User: What surface does this two-helix minibinder cover on LYR motif-containing protein 4 from flowering plants?

Target: MASTPSKSQILSLFRSLLRTARDFSDYNIREYTKRRTIDGFRHNRHVSDPSSIAAAYSDAESQLQIARRQVIVYSLYVPKLKSVMEIKHA

Starting binder: KEEEIERVKKLRDKNDAKFLRLLDEAEELAKETGDDEAVDEALEAIFEGYDEREEKIDELMDEVL

Predicted structure:
Amino acid sequence: MASTPSKSQILSLFRSLLRTARDFSDYNIREYTKRRTIDGFRHNRHVSDPSSIAAAYSDAESQLQIARRQVIVYSLYVPKLKSVMEIKHA
Amino acid sequence: KEEEIERVKKLRDKNDAKFLRLLDEAEELAKETGDDEAVDEALEAIFEGYDEREEKIDELMDEVL
């Protein structure tokens, strides 16, 4: 049986992506990631074809896994970002 | 100045938290009613409020910088 996500499943995934975006400690990365997630959601609200909805949902699940890994990777570089902020253009 | 910037960033964090809470309510509405039109109306209101608050926060950040 084809797996077409329900509206509640779609909203749950959207919330998970947003929560993951908030896990970034860097303000600019948080805002970029949040904005990307919101834009993707707004775009996909216009999709009505069930197979296209299922494909978008699957893609968003993959994006969640990637984002979670990126949060961990970025946390290892936070000291470097602060150092860059201290180096002012002379 | 950095304290003022941090205050504005915390306002944005509060706005994001409110957004997530309202989205949770929309998810519950979808589960309880199955009324997609009602959920879509709720989402439209949620996004409108989010966008308005984001605009005000952007204005505050401009003033601090």

Advisor: It covers a helical face where the target's Leu11, Phe14, Leu18, Ile38 and Phe41 form a hydrophobic patch, bordered by positive residues including Lys7, Arg15, Arg22, Lys34, Arg42 and Arg45. Every structure and binding change here is a computational prediction, not an observation.

User: How does the first trial fare, with D16E, L23F, Y50W and E54D?

Advisor: Binder Asp16 and Glu54 form salt bridges with target Lys34, Leu23 rests against target Phe14 and Arg15, and Tyr50 hydrogen-bonds to Lys34 beside target Ile38. The variant ranks far worse than the start. Glu16 and Asp54 pair with target Arg22 and Arg35 instead, Phe23 reaches target Leu11 and Phe41, and Trp50 loses the hydrogen bond. Deserting Lys34 may be costly, though no swap is isolated.

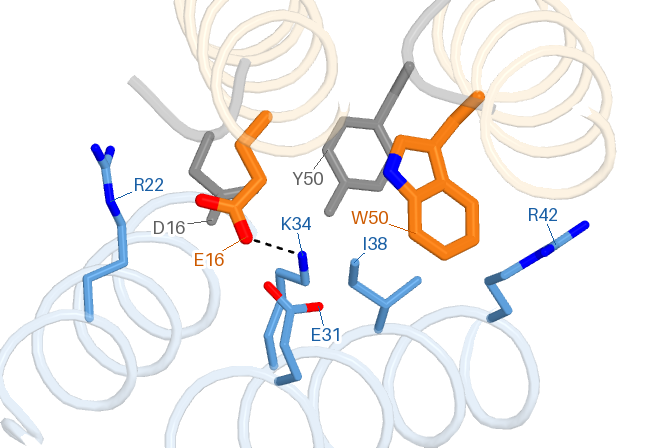
D16E and Y50W near target Arg22, Glu31, Lys34 and Ile38, with old side chains gray, new ones orange and target residues blue. Only one of the repeated predictions is pictured each time, with dashes for its possible hydrogen bonds; the text counts only contacts that most of the models share.

User: What about E44D?

Advisor: Glu44, on the binder's second helix, forms a salt bridge with target Arg45. The swap gives a better predicted binder, which becomes the working design. Asp44 keeps the bridge, perhaps with less flexibility to give up on binding.

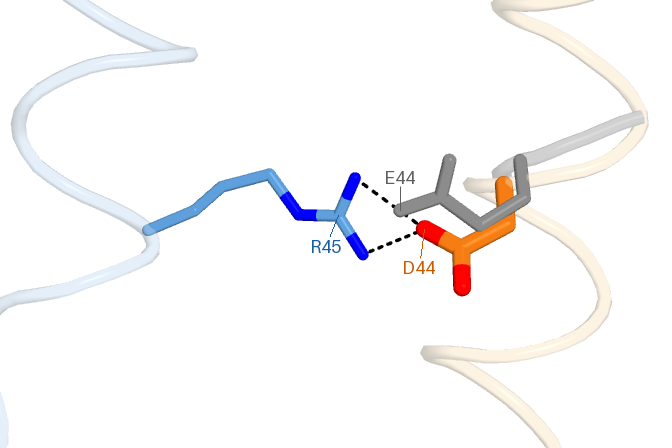
E44D beside target Arg45.

User: And A26S with D44E?

Advisor: Binder Ala26 grazes target Leu11, while Asp44 pairs with target Arg45. This scores below the working design. Both positions keep their partners, but first-helix contacts with target Ser8 and Arg15 drop away. The result fits a preference for aspartate at 44, though serine may contribute.

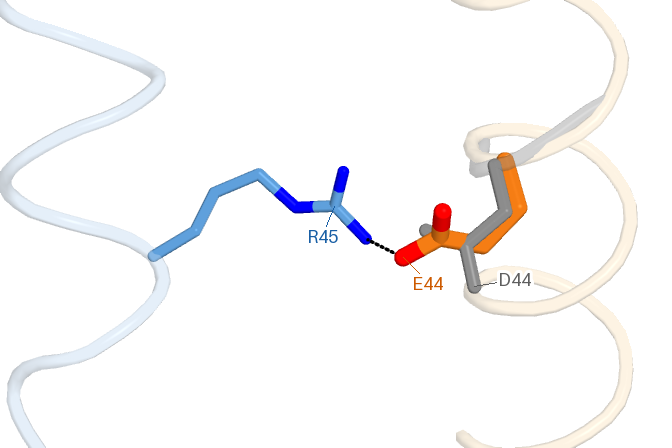
D44E beside target Arg45.

User: What do D16Q and D44Y do?

Advisor: Binder Asp16 and Asp44 make salt bridges with target Lys34 and Arg45, respectively. The variant is expected to be a much weaker binder. Gln16 hydrogen-bonds to the backbone of target Leu18, and Tyr44 only brushes Arg45. Losing both charge pairs is a plausible cause.

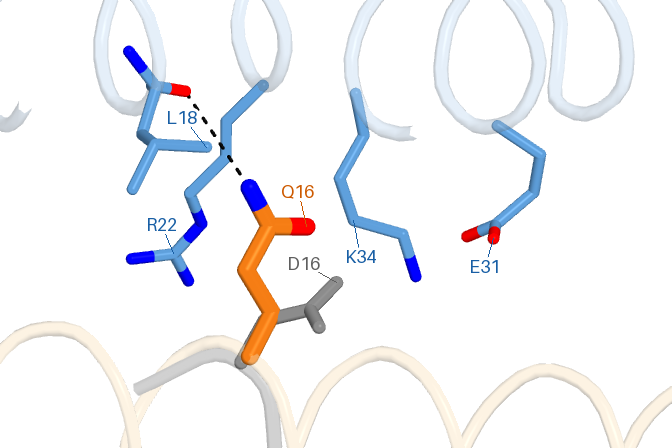
D16Q among target Leu18, Arg22, Glu31 and Lys34.

User: How about A17G with L23E?

Advisor: Binder Ala17 skims target Arg22, and Leu23 lies against target Phe14 and Arg15. The pair ranks worse. Glu23 gains a salt bridge to Arg15, but binder Phe19 loses target Ile38. A charge probably suits this hydrophobic patch poorly, and glycine may also loosen the helix.

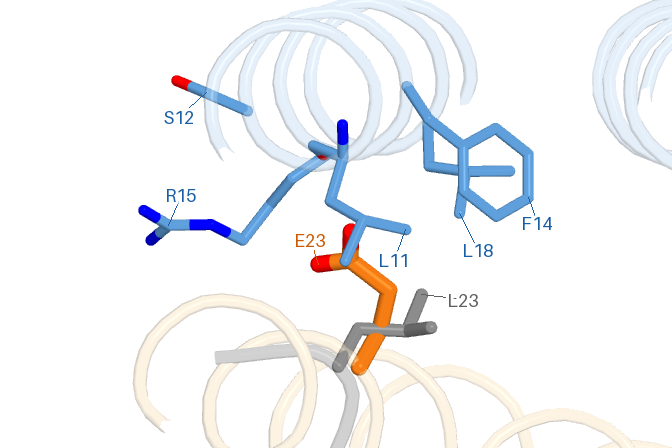
L23E among target Leu11, Phe14, Arg15 and Leu18.

User: What happens with E27S?

Advisor: Binder Glu27 lies along target Ser8, Leu11 and Ser12 and forms a salt bridge with Arg15. The result is a poorer predicted binder. Ser27 retains only Leu11, suggesting that glutamate's reach and charge are useful here.

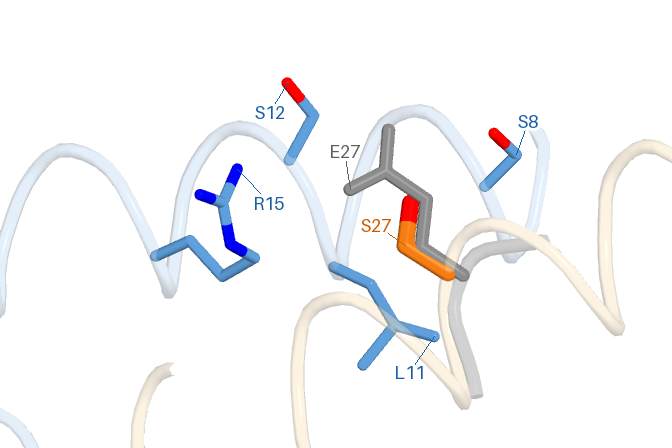
E27S near target Ser8, Leu11, Ser12 and Arg15.

User: And A17Y?

Advisor: Binder Ala17 has only a glancing contact with target Arg22. The variant scores about level with the working design, which stays. Tyr17 finds no lasting partner, so its ring apparently adds nothing.

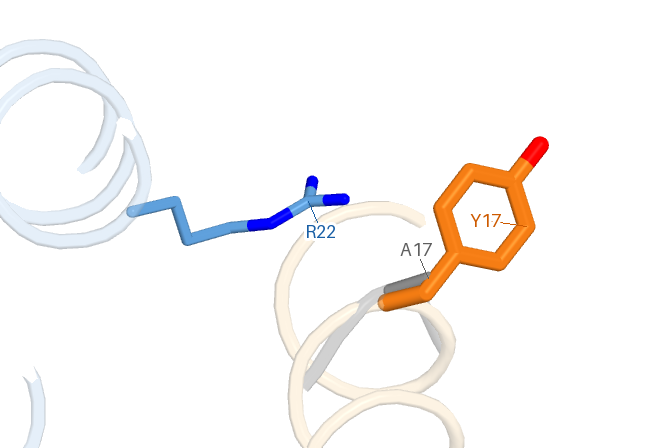
A17Y near target Arg22.

User: What comes of L20I, E27D, D40S and E54H?

Advisor: Binder Leu20 nestles among target Arg15, Leu18, Arg19 and Arg22. Glu27 pairs with target Arg15, Asp40 with Lys7 and Arg45, and Glu54 with Lys34 and Arg35. This trial ranks far worse. Ile20 keeps only Leu18 and Arg22, Asp27 holds its bridge but loses the target serines, and Ser40 and His54 form no salt bridges. Binder Arg12 also loses target Glu31. Thinner packing and lost charge pairs may share the blame.

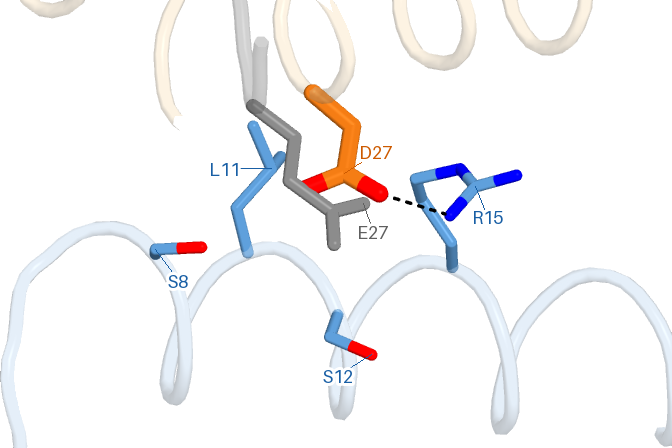
E27D near target Ser8, Leu11, Ser12 and Arg15.

User: How does A30L do?

Advisor: Ala30, late in the binder's first helix, sits against target Lys7 and Ser8. The variant is expected to be a weaker binder. Leu30 touches the same residues, but binder Glu27 and Lys31 lose Ser8, and Val39 loses Lys7. The extra bulk probably pushes its neighbors off the target.

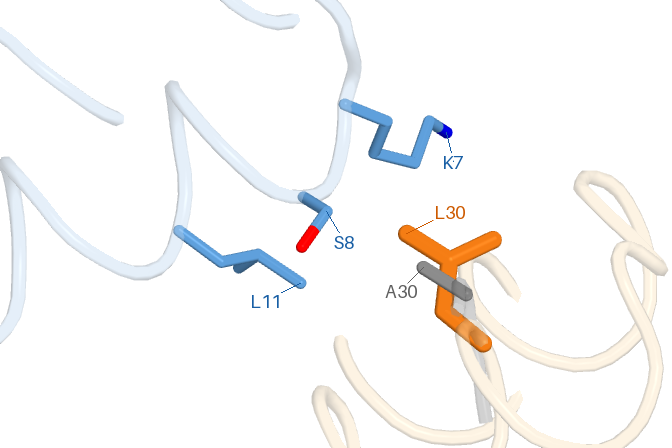
A30L beside target Lys7, Ser8 and Leu11.

User: What about A17L, K18E, L20E and D24E?

Advisor: Binder Ala17 brushes target Arg22, Lys18 has no regular partner, Leu20 contacts target Leu18 and nearby arginines, and Asp24 pairs with target Arg15. The set ranks about the same and is not carried forward. Leu17 settles against Arg22, Glu18 stays free, Glu20 keeps only Leu18, and Glu24 preserves the bridge. Gains and losses may cancel.

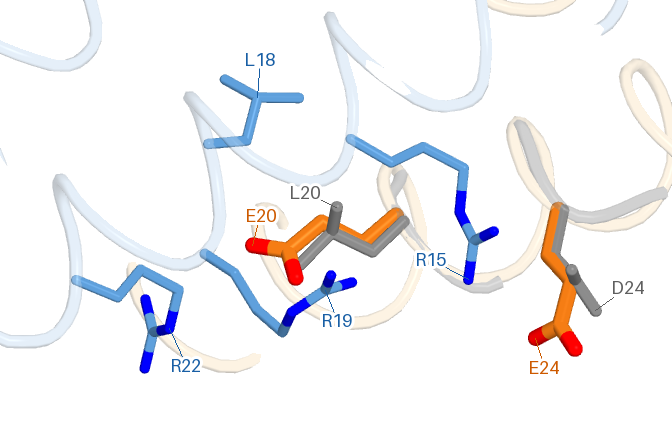
L20E and D24E near target Arg15, Leu18, Arg19 and Arg22.

User: And D24E with V39T, A45E and D62A?

Advisor: Binder Asp24 pairs with target Arg15 and Val39 touches target Lys7, while Ala45 and Asp62 make no steady contact. This scores above the working design and replaces it. Glu24 keeps the bridge, Thr39 grazes target Leu11, and Glu45 and Ala62 remain unengaged. The contacts do not explain the gain or single out a swap.

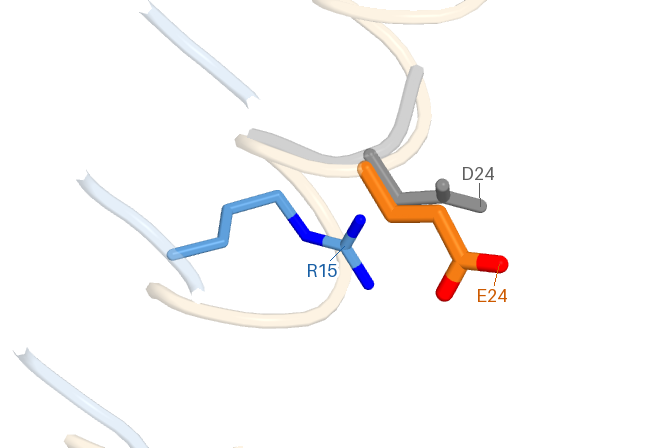
D24E beside target Arg15.

User: What does D36N do?

Advisor: Binder Asp36 rests against target Lys7 without a salt bridge. The variant is an equally good predicted binder, and the working design stays. Asn36 keeps the contact, so the charge seems dispensable.

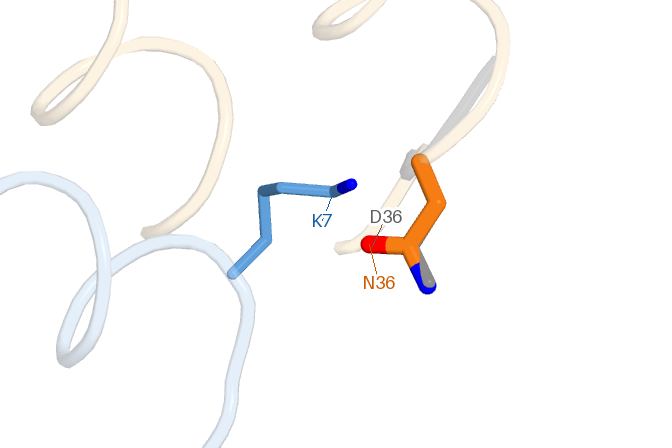
D36N beside target Lys7.

User: How do A17L and L65Q fare?

Advisor: Binder Ala17 skims target Arg22, and Leu65, at the chain's end, has no stable target contact. The pair ranks better and enters the working design. Leu17 leans on Arg22, plausibly along its hydrocarbon stem, while Gln65 stays free. That packing may help, but A17L also appears in an earlier neutral set and is never tested alone.

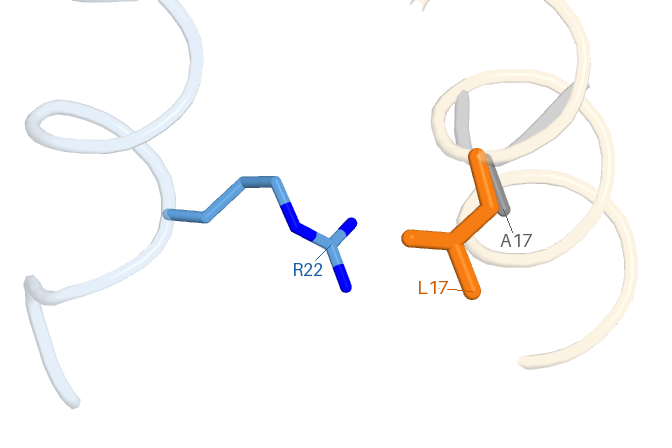
A17L beside target Arg22.

User: What about L23Q?

Advisor: Binder Leu23 lies against target Phe14 and Arg15. The variant scores far below the working design. Gln23 hydrogen-bonds to the backbone of target Leu11 but leaves Phe14. Binder Phe19 loses target Ile38, and Glu24 loses Arg15. As with glutamate here, a polar side chain seems to unsettle the hydrophobic center.

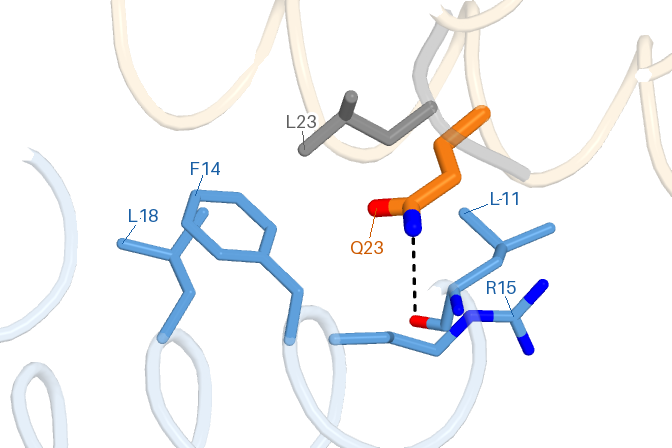
L23Q among target Leu11, Phe14, Arg15 and Leu18.

User: And E54D by itself?

Advisor: Binder Glu54 bridges to target Lys34 and Arg35, close to the like-charged target Glu31. The ranking is essentially unchanged, so Glu54 stays. Asp54 holds no steady contact. Perhaps escaping the repulsion offsets the lost bridges, or those bridges are worth little.

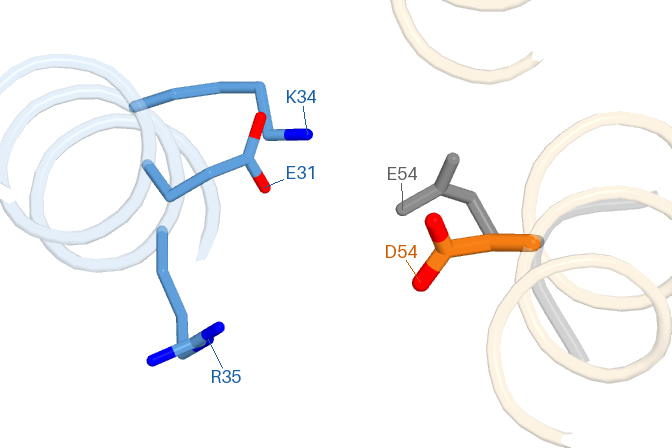
E54D near target Glu31, Lys34 and Arg35.

User: What happens with D13K, E24L, L43I and E54D?

Advisor: Binder Asp13 pairs with target Arg22, Glu24 with Arg15, and Glu54 with Lys34 and Arg35, while Leu43 touches target Leu11 and Arg45. The variant is a far poorer predicted binder. Lys13 and Leu24 lose their partners, Ile43 moves to target Arg42, and Asp54 meets Arg22, suggesting a shifted pose. Since E54D alone is neutral, the other swaps probably drive the loss, separately or in combination.

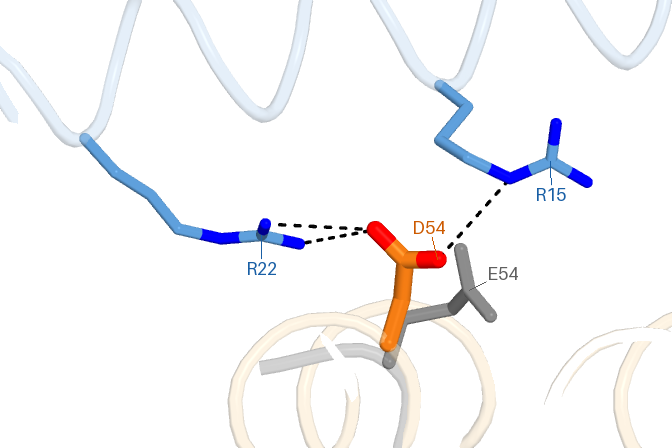
E54D with target Arg15 and Arg22, the old binder laid onto the new pose.

User: Which design is best overall?

Advisor: The one carrying A17L, D24E, V39T, E44D, A45E, D62A and L65Q. It ranks far better than the start, with a confidently predicted interface.

Final binder: KEEEIERVKKLRDKNDLKFLRLLEEAEELAKETGDDEATDEALDEIFEGYDEREEKIDELMAEVQ

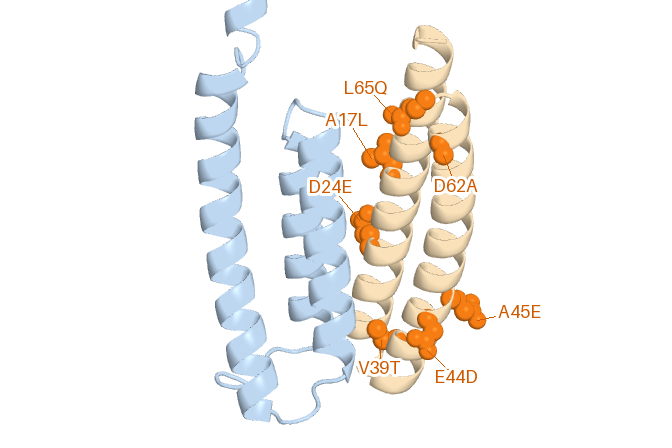
The final complex, with the target pale blue, the binder pale orange and side chains that differ from the start as orange spheres.

User: What does this target want from a binder?

Advisor: The predictions favor a hydrophobic center ringed by acids. Binder Phe19, Leu20, Leu23, Leu43, Phe47 and Tyr50 cover the target's hydrophobic patch, with the clearest evidence for leucine at 23. Position 30 does better small, and leucine at 17 may help against target Arg22.

Around that center, binder Glu24 and Glu27 meet target Arg15, Asp16 meets Lys34, and Asp40 and Asp44 meet Arg45, with aspartate favored over glutamate at 44. Binder Asp13, Asp51 and Asp58 add bridges to target Arg22, Arg42 and Arg35, while binder Arg12 engages target Tyr27 and Glu31. Positions 36 and 54 tolerate conservative swaps.

The predictions argue against polar residues at 23, bulk at 30, serine at 27, and stripping several acids from the rim at once.